# Reshaping a minibinder against a bacterial heat shock protein

The starting design was a 93-residue minibinder that lay edge to edge with a heat shock protein from Gammaproteobacteria.

Target sequence (possibly a single domain): MKEKSSVEVRLDKWLWAARFYKTRAMAREMIEGGKVHYNGQRSKPSKIVELNATLTLRQGNDERTVIVKAITEQRRPAQRSRRSV

Starting binder: SEEEERELLERGKRLAKRLQARLEKRFKKVAFLGPAHIDRDKNGEPVVAMFILVEDEEGIEYAAYLAFGPEYLDEDEPTDEEIDELLDKIFNQ

In silico complex, binder last:
């Protein structure tokens, strides 16, 4: 079951923007080279990252596991009521 | 318009600073928060968005991509309580 949020982020952008890799090209190379697993499997740079995905990343001698907790767009809170002070 | 997006971005930058402070109280480490930037939703409407990377006490890293529309970041900026509620919803703390 897949739901699309109003905003979507590709795996290569995610890894570069969150500073796991220094350039987007490097992020693509690491994904294509099998240094990044998405939910335990090799993936593509174009994969749209989904909520609760587990990313496993090789960075030099380190292996990091990152859990995606949110990819959301926030609207005005439903209970928010504005009263001037 | 360009003016409306500029205001949204500035409000997003202020929100990012507030988010950093509150995340630091919830997690032992905020590994990355930033930078606020304009993105567009599927309808082409502007949002201000940012990436979050935090680490819990067990060393598990959690990531989030949050986008905020102009209705969320209008002249009445969210209260600290509203921010905490958002973070609870996201991170289940």

The binder's fourth strand, roughly E61 to F68, paired with the target's backbone from I67 to Q74. Binder F32, F51 and L53 covered the target's helix and loop around W14 to F20, while acidic residues in the binder's later loop and second helix met target R75, R76 and R80.

All structures and binding outcomes here came from computation, and none was measured. A script chose the substitutions, and each variant was compared with the template, the best design up to that point.

## 1. E61->S + L86->N

The predicted effect of E61->S + L86->N on affinity was detrimental. Serine gave up the salt bridge to target R64, though it added a backbone hydrogen bond with target T65. In the binder's second helix, asparagine traded leucine's packing on target Q74 for a hydrogen bond to the backbone of target R75. The new bonds apparently did not repay the losses, but either substitution could have been responsible.

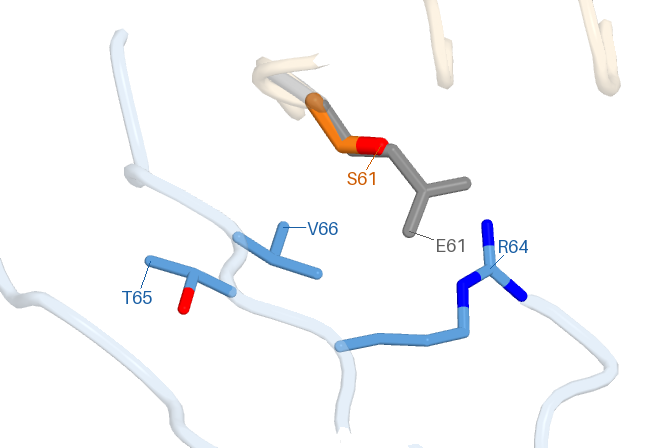
E61->S beside target R64, T65 and V66, with the old side chain gray, the new one orange and target residues blue. Here and below, any dashes link polar atoms that lie close in one sampled model; the text goes by what most predictions agree on, which may be fewer bonds.

## 2. E85->L + I90->W

The binder carrying E85->L + I90->W roughly matched the template in predicted binding. Helix position 85 made no lasting contact either way. Tryptophan extended position 90's reach from target A70 to T72 and Q74, but binder L86 left Q74, and binder D41 and D74 lost salt bridges. Gains and losses may have cancelled.

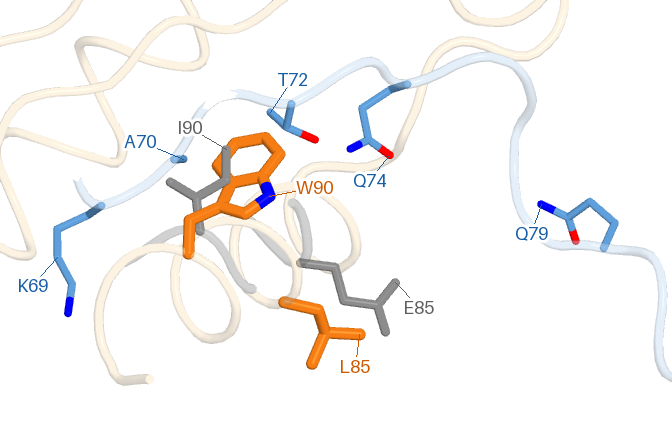
I90->W and E85->L with target K69, A70, T72, Q74 and Q79.

## 3. E61->P

With E61->P, modelled association was disfavored relative to the template. Proline still rested on target V66 and kept a backbone hydrogen bond with target I67, but the salt bridge to target R64 disappeared. Binder V47 and F51 also lost some packing. Proline's rigid ring and missing amide hydrogen generally suit strands poorly, which may explain the cost.

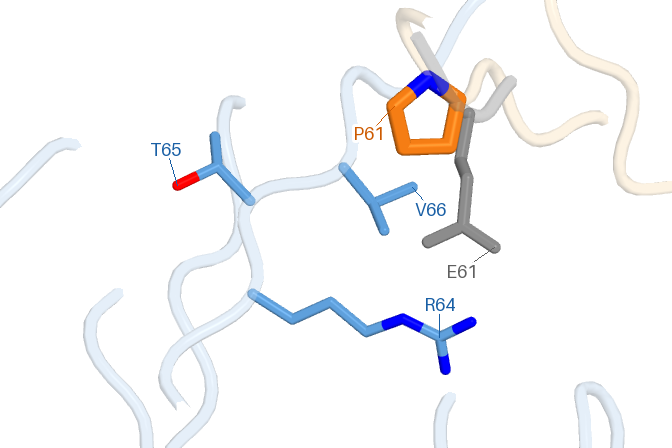
E61->P near target R64, T65 and V66.

## 4. K42->R + E61->D

Once K42->R + E61->D was introduced, the predicted interaction weakened. Arginine, in a binder loop, kept its backbone bond to target S6 and exchanged packing there for a salt bridge with target E8. Aspartate preserved glutamate's contacts, including target R64. Neither change obviously explained the decline, although binder F51 lost target V9 and binder E71 lost target R75.

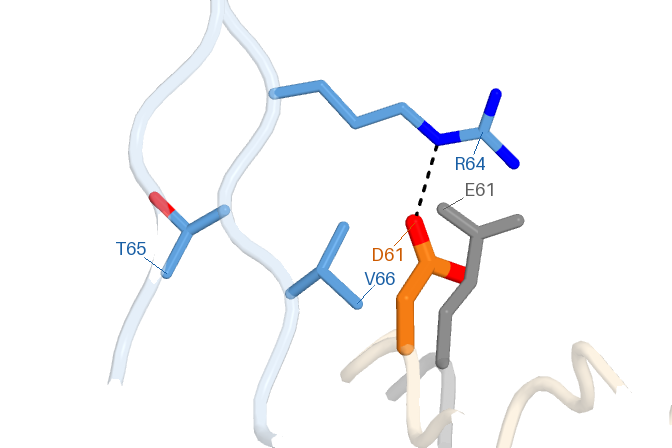
E61->D alongside target R64, T65 and V66.

## 5. D41->H + E82->Y

The variant D41->H + E82->Y was classed as affinity-reducing in the predictions. Binder D41, on the second strand, and E82, on the second helix, had formed salt bridges with target R75 and R80. Histidine instead leaned on target S5 and E73, and tyrosine on target P77 and Q79. Binder E71 also lost its bridge to R75. This arginine-rich stretch probably preferred acidic partners to aromatic ones.

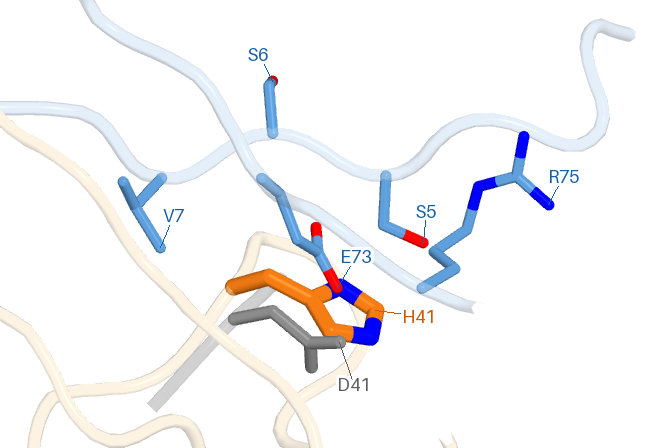
D41->H among target S5, S6, V7, E73 and R75.

## 6. F51->V + A64->L

For F51->V + A64->L, the computed effect on affinity was beneficial. On the third strand, phenylalanine had touched target V9, W14 and A17, whereas the smaller valine sat against target A17 and A18. Leucine, on the pairing strand, added target K69 to the existing contact with A70.

Binder P35 and H37 now reached target R19 and W16, and binder A63 gained a backbone bond with target A70. Less bulk at 51 may have let the sheet settle closer, though neither substitution was tested alone. This variant became the template.

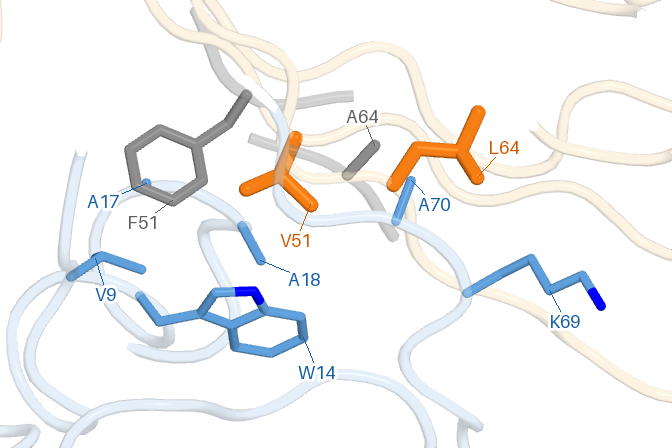
F51->V and A64->L with target V9, W14, A17, A18, K69 and A70.

## 7. A63->L

Carrying A63->L, the binder fell far short of the template in predicted binding. Alanine had faced target W14 from the pairing strand. Leucine also reached target F20 and V66, but the backbone bond with target A70 was lost, and binder F32 and P35 came away from the target's A18–R19 patch. The larger side chain probably acted as a wedge, touching more locally while parting the surrounding surfaces.

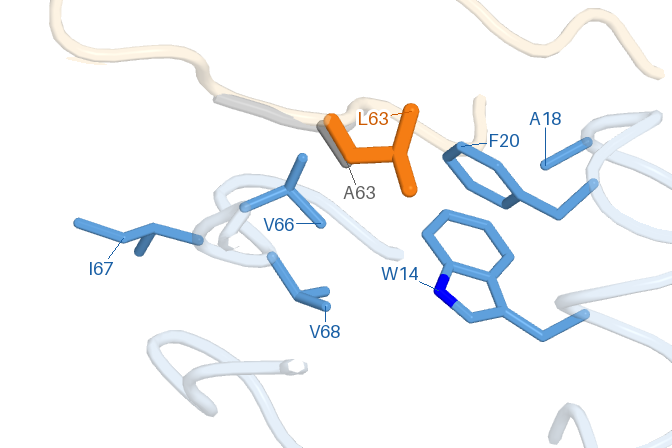
A63->L amid target W14, A18, F20, V66, I67 and V68.

## 8. E61->D + E71->N

For the binder with E61->D + E71->N, predicted association was about on par with the template. Aspartate again retained position 61's contacts. Asparagine, in the loop after the pairing strand, lost the salt bridge to target R75 and only grazed target R76 and R82. That bridge seemed dispensable. Aspartate's tolerance here also cast suspicion on K42->R in variant 4, though the templates differed.

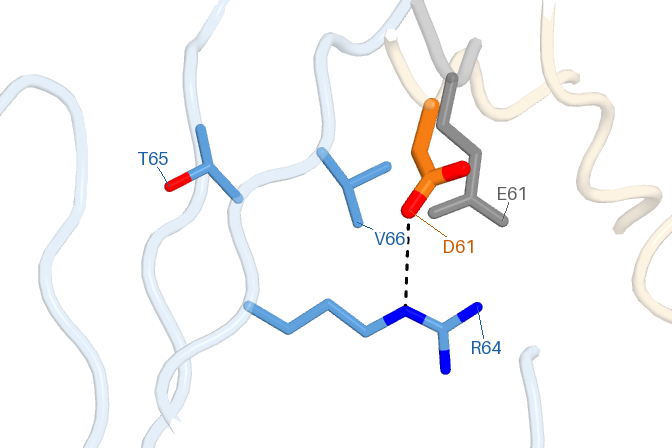
E61->D next to target R64, T65 and V66.

## 9. E71->M + Q93->I

After E71->M + Q93->I, the modelled interaction persisted essentially unaltered. Methionine replaced the salt bridge to target R75 with packing against target R76, and the binder's last residue stayed clear of the interface. Binder K42 also lost contact with target E8. Again, position 71 did not appear to need a charge.

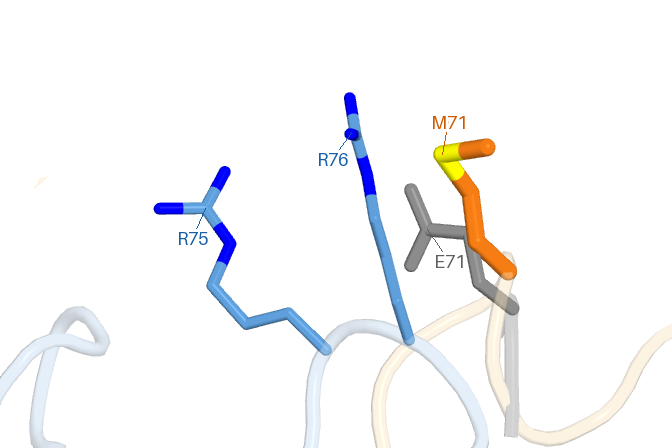
E71->M beside target R75 and R76.

## 10. F32->Y + L66->K

The predictions classified F32->Y + L66->K as strongly affinity-reducing. On the first strand, tyrosine kept contact with target R19 but lost A18. On the pairing strand, leucine had only brushed target A70 and T72, while lysine hydrogen-bonded to target T72 and Q74. Meanwhile, backbone bonds from binder A63 to target A70 and binder G69 to target Q74 vanished. Disturbed strand pairing was a plausible cause, with the blame unresolved between the substitutions.

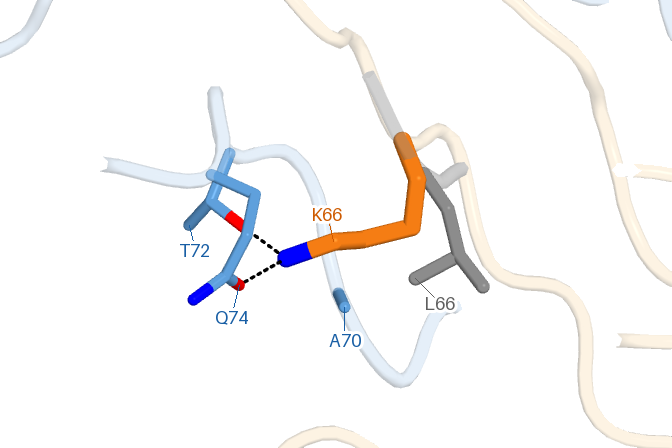
L66->K facing target A70, T72 and Q74.

## 11. L53->I + A67->E

The expected effect of L53->I + A67->E on affinity was favorable. Isoleucine lay against target F20 as leucine had, and its branched shape generally suits a strand. Glutamate kept position 67's backbone bonds with target T72 and Q74 and added packing on target V7, despite lying near the like-charged target E73. Better packing or strand stability may have outweighed that repulsion. Both substitutions were carried into the new template.

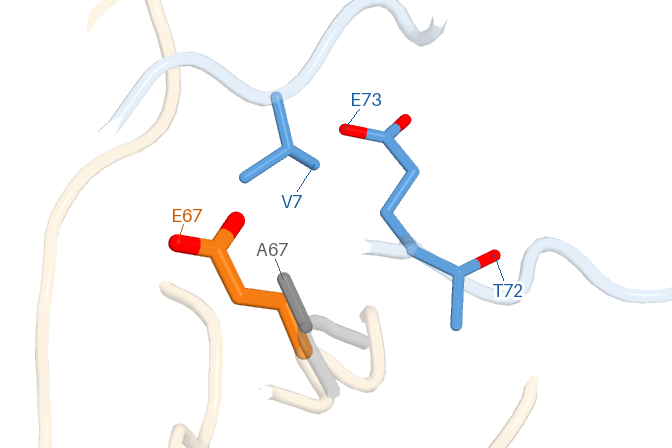
A67->E with target V7, T72 and E73.

## 12. A63->V + D76->G

The binder bearing A63->V + D76->G underperformed the template by a wide margin in predicted binding. Like leucine before it, valine reached target F20 and V66. Its backbone bonds survived, but binder F32, P35 and H37 lost target A18, R19 and W16, respectively. Glycine gave up loop position 76's hydrogen bond to the backbone of target R76. That may have contributed, but the resemblance to variant 7 suggested crowding at 63.

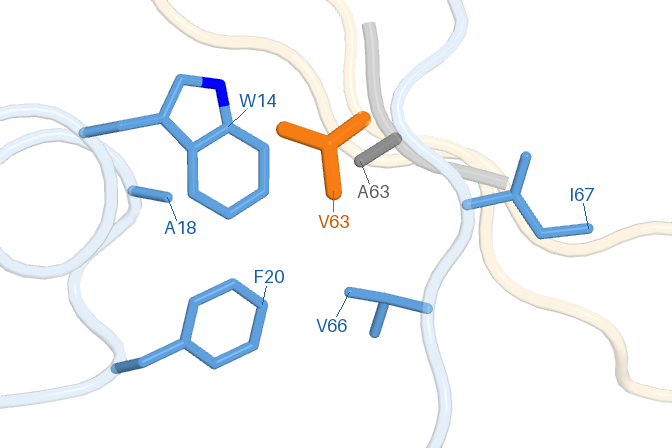
A63->V surrounded by target W14, A18, F20, V66 and I67.

## 13. F32->G

With F32->G, computed association was favored over the template. Removing the ring ended its packing on target A18 and R19, leaving only a glancing contact with target R64. Neighboring binder A31, however, gained a hydrogen bond to the backbone of R64, while binder Y72 and D76 lost theirs to target R76. The ring may have been holding the first strand away from the target. This variant took over as the template.

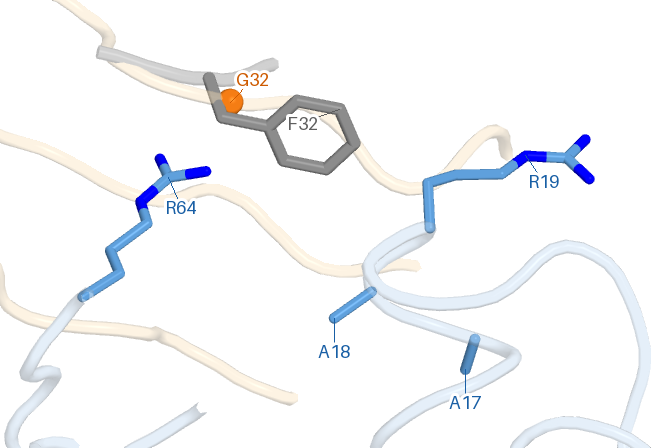
F32->G near target A17, A18, R19 and R64.

## 14. E61->K + L73->F

Once E61->K + L73->F was in place, the predicted interaction remained much the same. Lysine lost the salt bridge to target R64 but kept the packing on target V66 and the backbone bond with I67. Loop position 73 went from no lasting contact to skimming target R80. Binder A31 lost its hydrogen bond, while binder E71 regained its bridge to target R75. Tolerance of a charge reversal suggested that the lost R64 bridge alone did not explain variants 1 and 3.

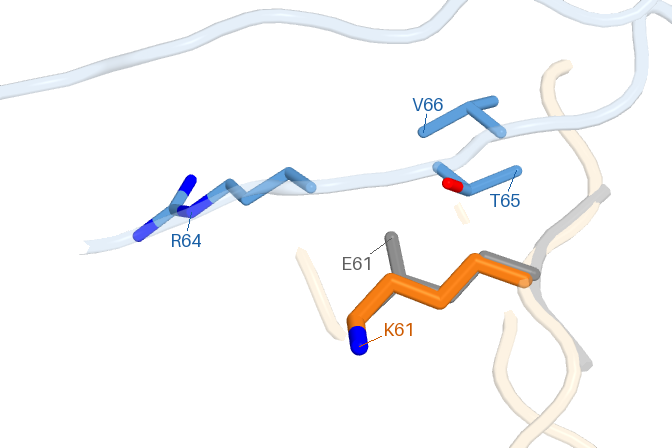
E61->K opposite target R64, T65 and V66.

## 15. A31->D + Y65->M

The variant A31->D + Y65->M was predicted to be sharply affinity-reducing. Aspartate lost position 31's hydrogen bond to target R64. Tyrosine had spanned target V7, V9, W14 and I71 from the pairing strand, and methionine kept only V9 and W14. Its backbone partners slipped from target A70 and T72 to K69 and I71, and the binder shifted on the target. The ring probably helped hold the strands in register, though A31->D may have shared the blame.

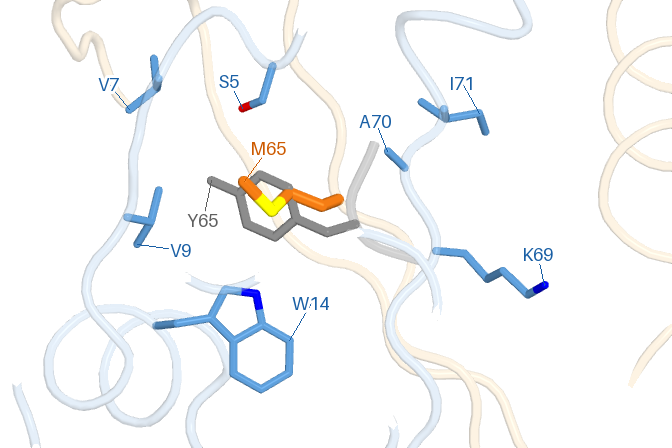
Y65->M with target S5, V7, V9, W14, K69, A70 and I71.

## 16. L33->F + D76->N

For L33->F + D76->N, no appreciable effect on affinity was expected. Phenylalanine, on the first strand, only brushed target A18 and R19, adding little to leucine's faint contact with R19. Asparagine exchanged a salt bridge with target R83 for a hydrogen bond to the backbone of target R80, and binder E82 gained contacts with target Q79 and R80. This loop seemed able to swap polar partners at little cost.

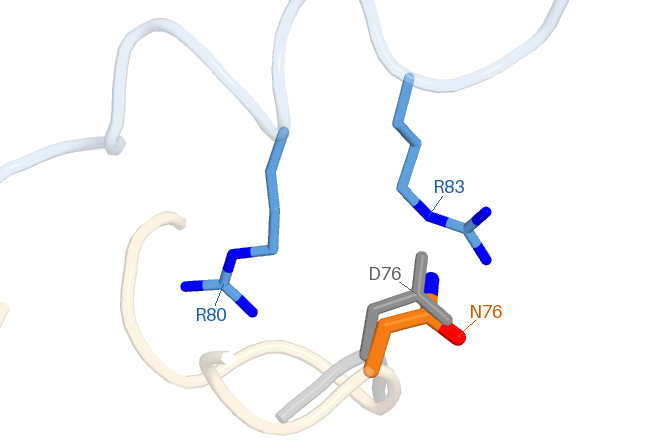
D76->N beside target R80 and R83.

## What this target wants from a binder

The best design was variant 13, which combined F32->G + F51->V + L53->I + A64->L + A67->E. Its predicted binding was far better than that of the starting design, and its interface was modelled with confidence.

Final binder: SEEEERELLERGKRLAKRLQARLEKRFKKVAGLGPAHIDRDKNGEPVVAMVIIVEDEEGIEYALYLEFGPEYLDEDEPTDEEIDELLDKIFNQ

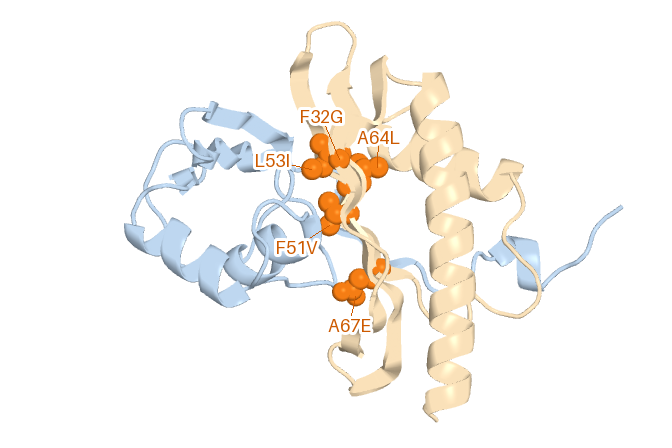
The whole final complex, with the target pale blue, the binder pale orange and side chains that differ from the start as orange spheres.

The predictions favored an undisturbed strand pairing between binder residues 61–69 and target I67–Q74. Within it, they favored a small alanine at binder position 63, facing target W14, and a tyrosine at 65, covering target V7, V9, W14 and I71. Leucine at 64 and glutamate at 67 belonged to winning pairs, as did the branched hydrophobic residues at 51 and 53, which met target A17, A18 and F20. At binder position 32, glycine was preferred to phenylalanine.

Around this core, the models favored keeping acidic binder residues at 41 and 82, opposite target R75 and R80, although these were only tested together. Charge appeared negotiable at binder positions 61, 71 and 76.

The predictions argued against extra bulk at binder position 63 and proline at 61 and, less cleanly, against lysine at 66 or losing the ring at 65. Added side-chain contacts tended not to help when they disturbed the paired backbones or drew the binder away from the target's W16–R19 surface.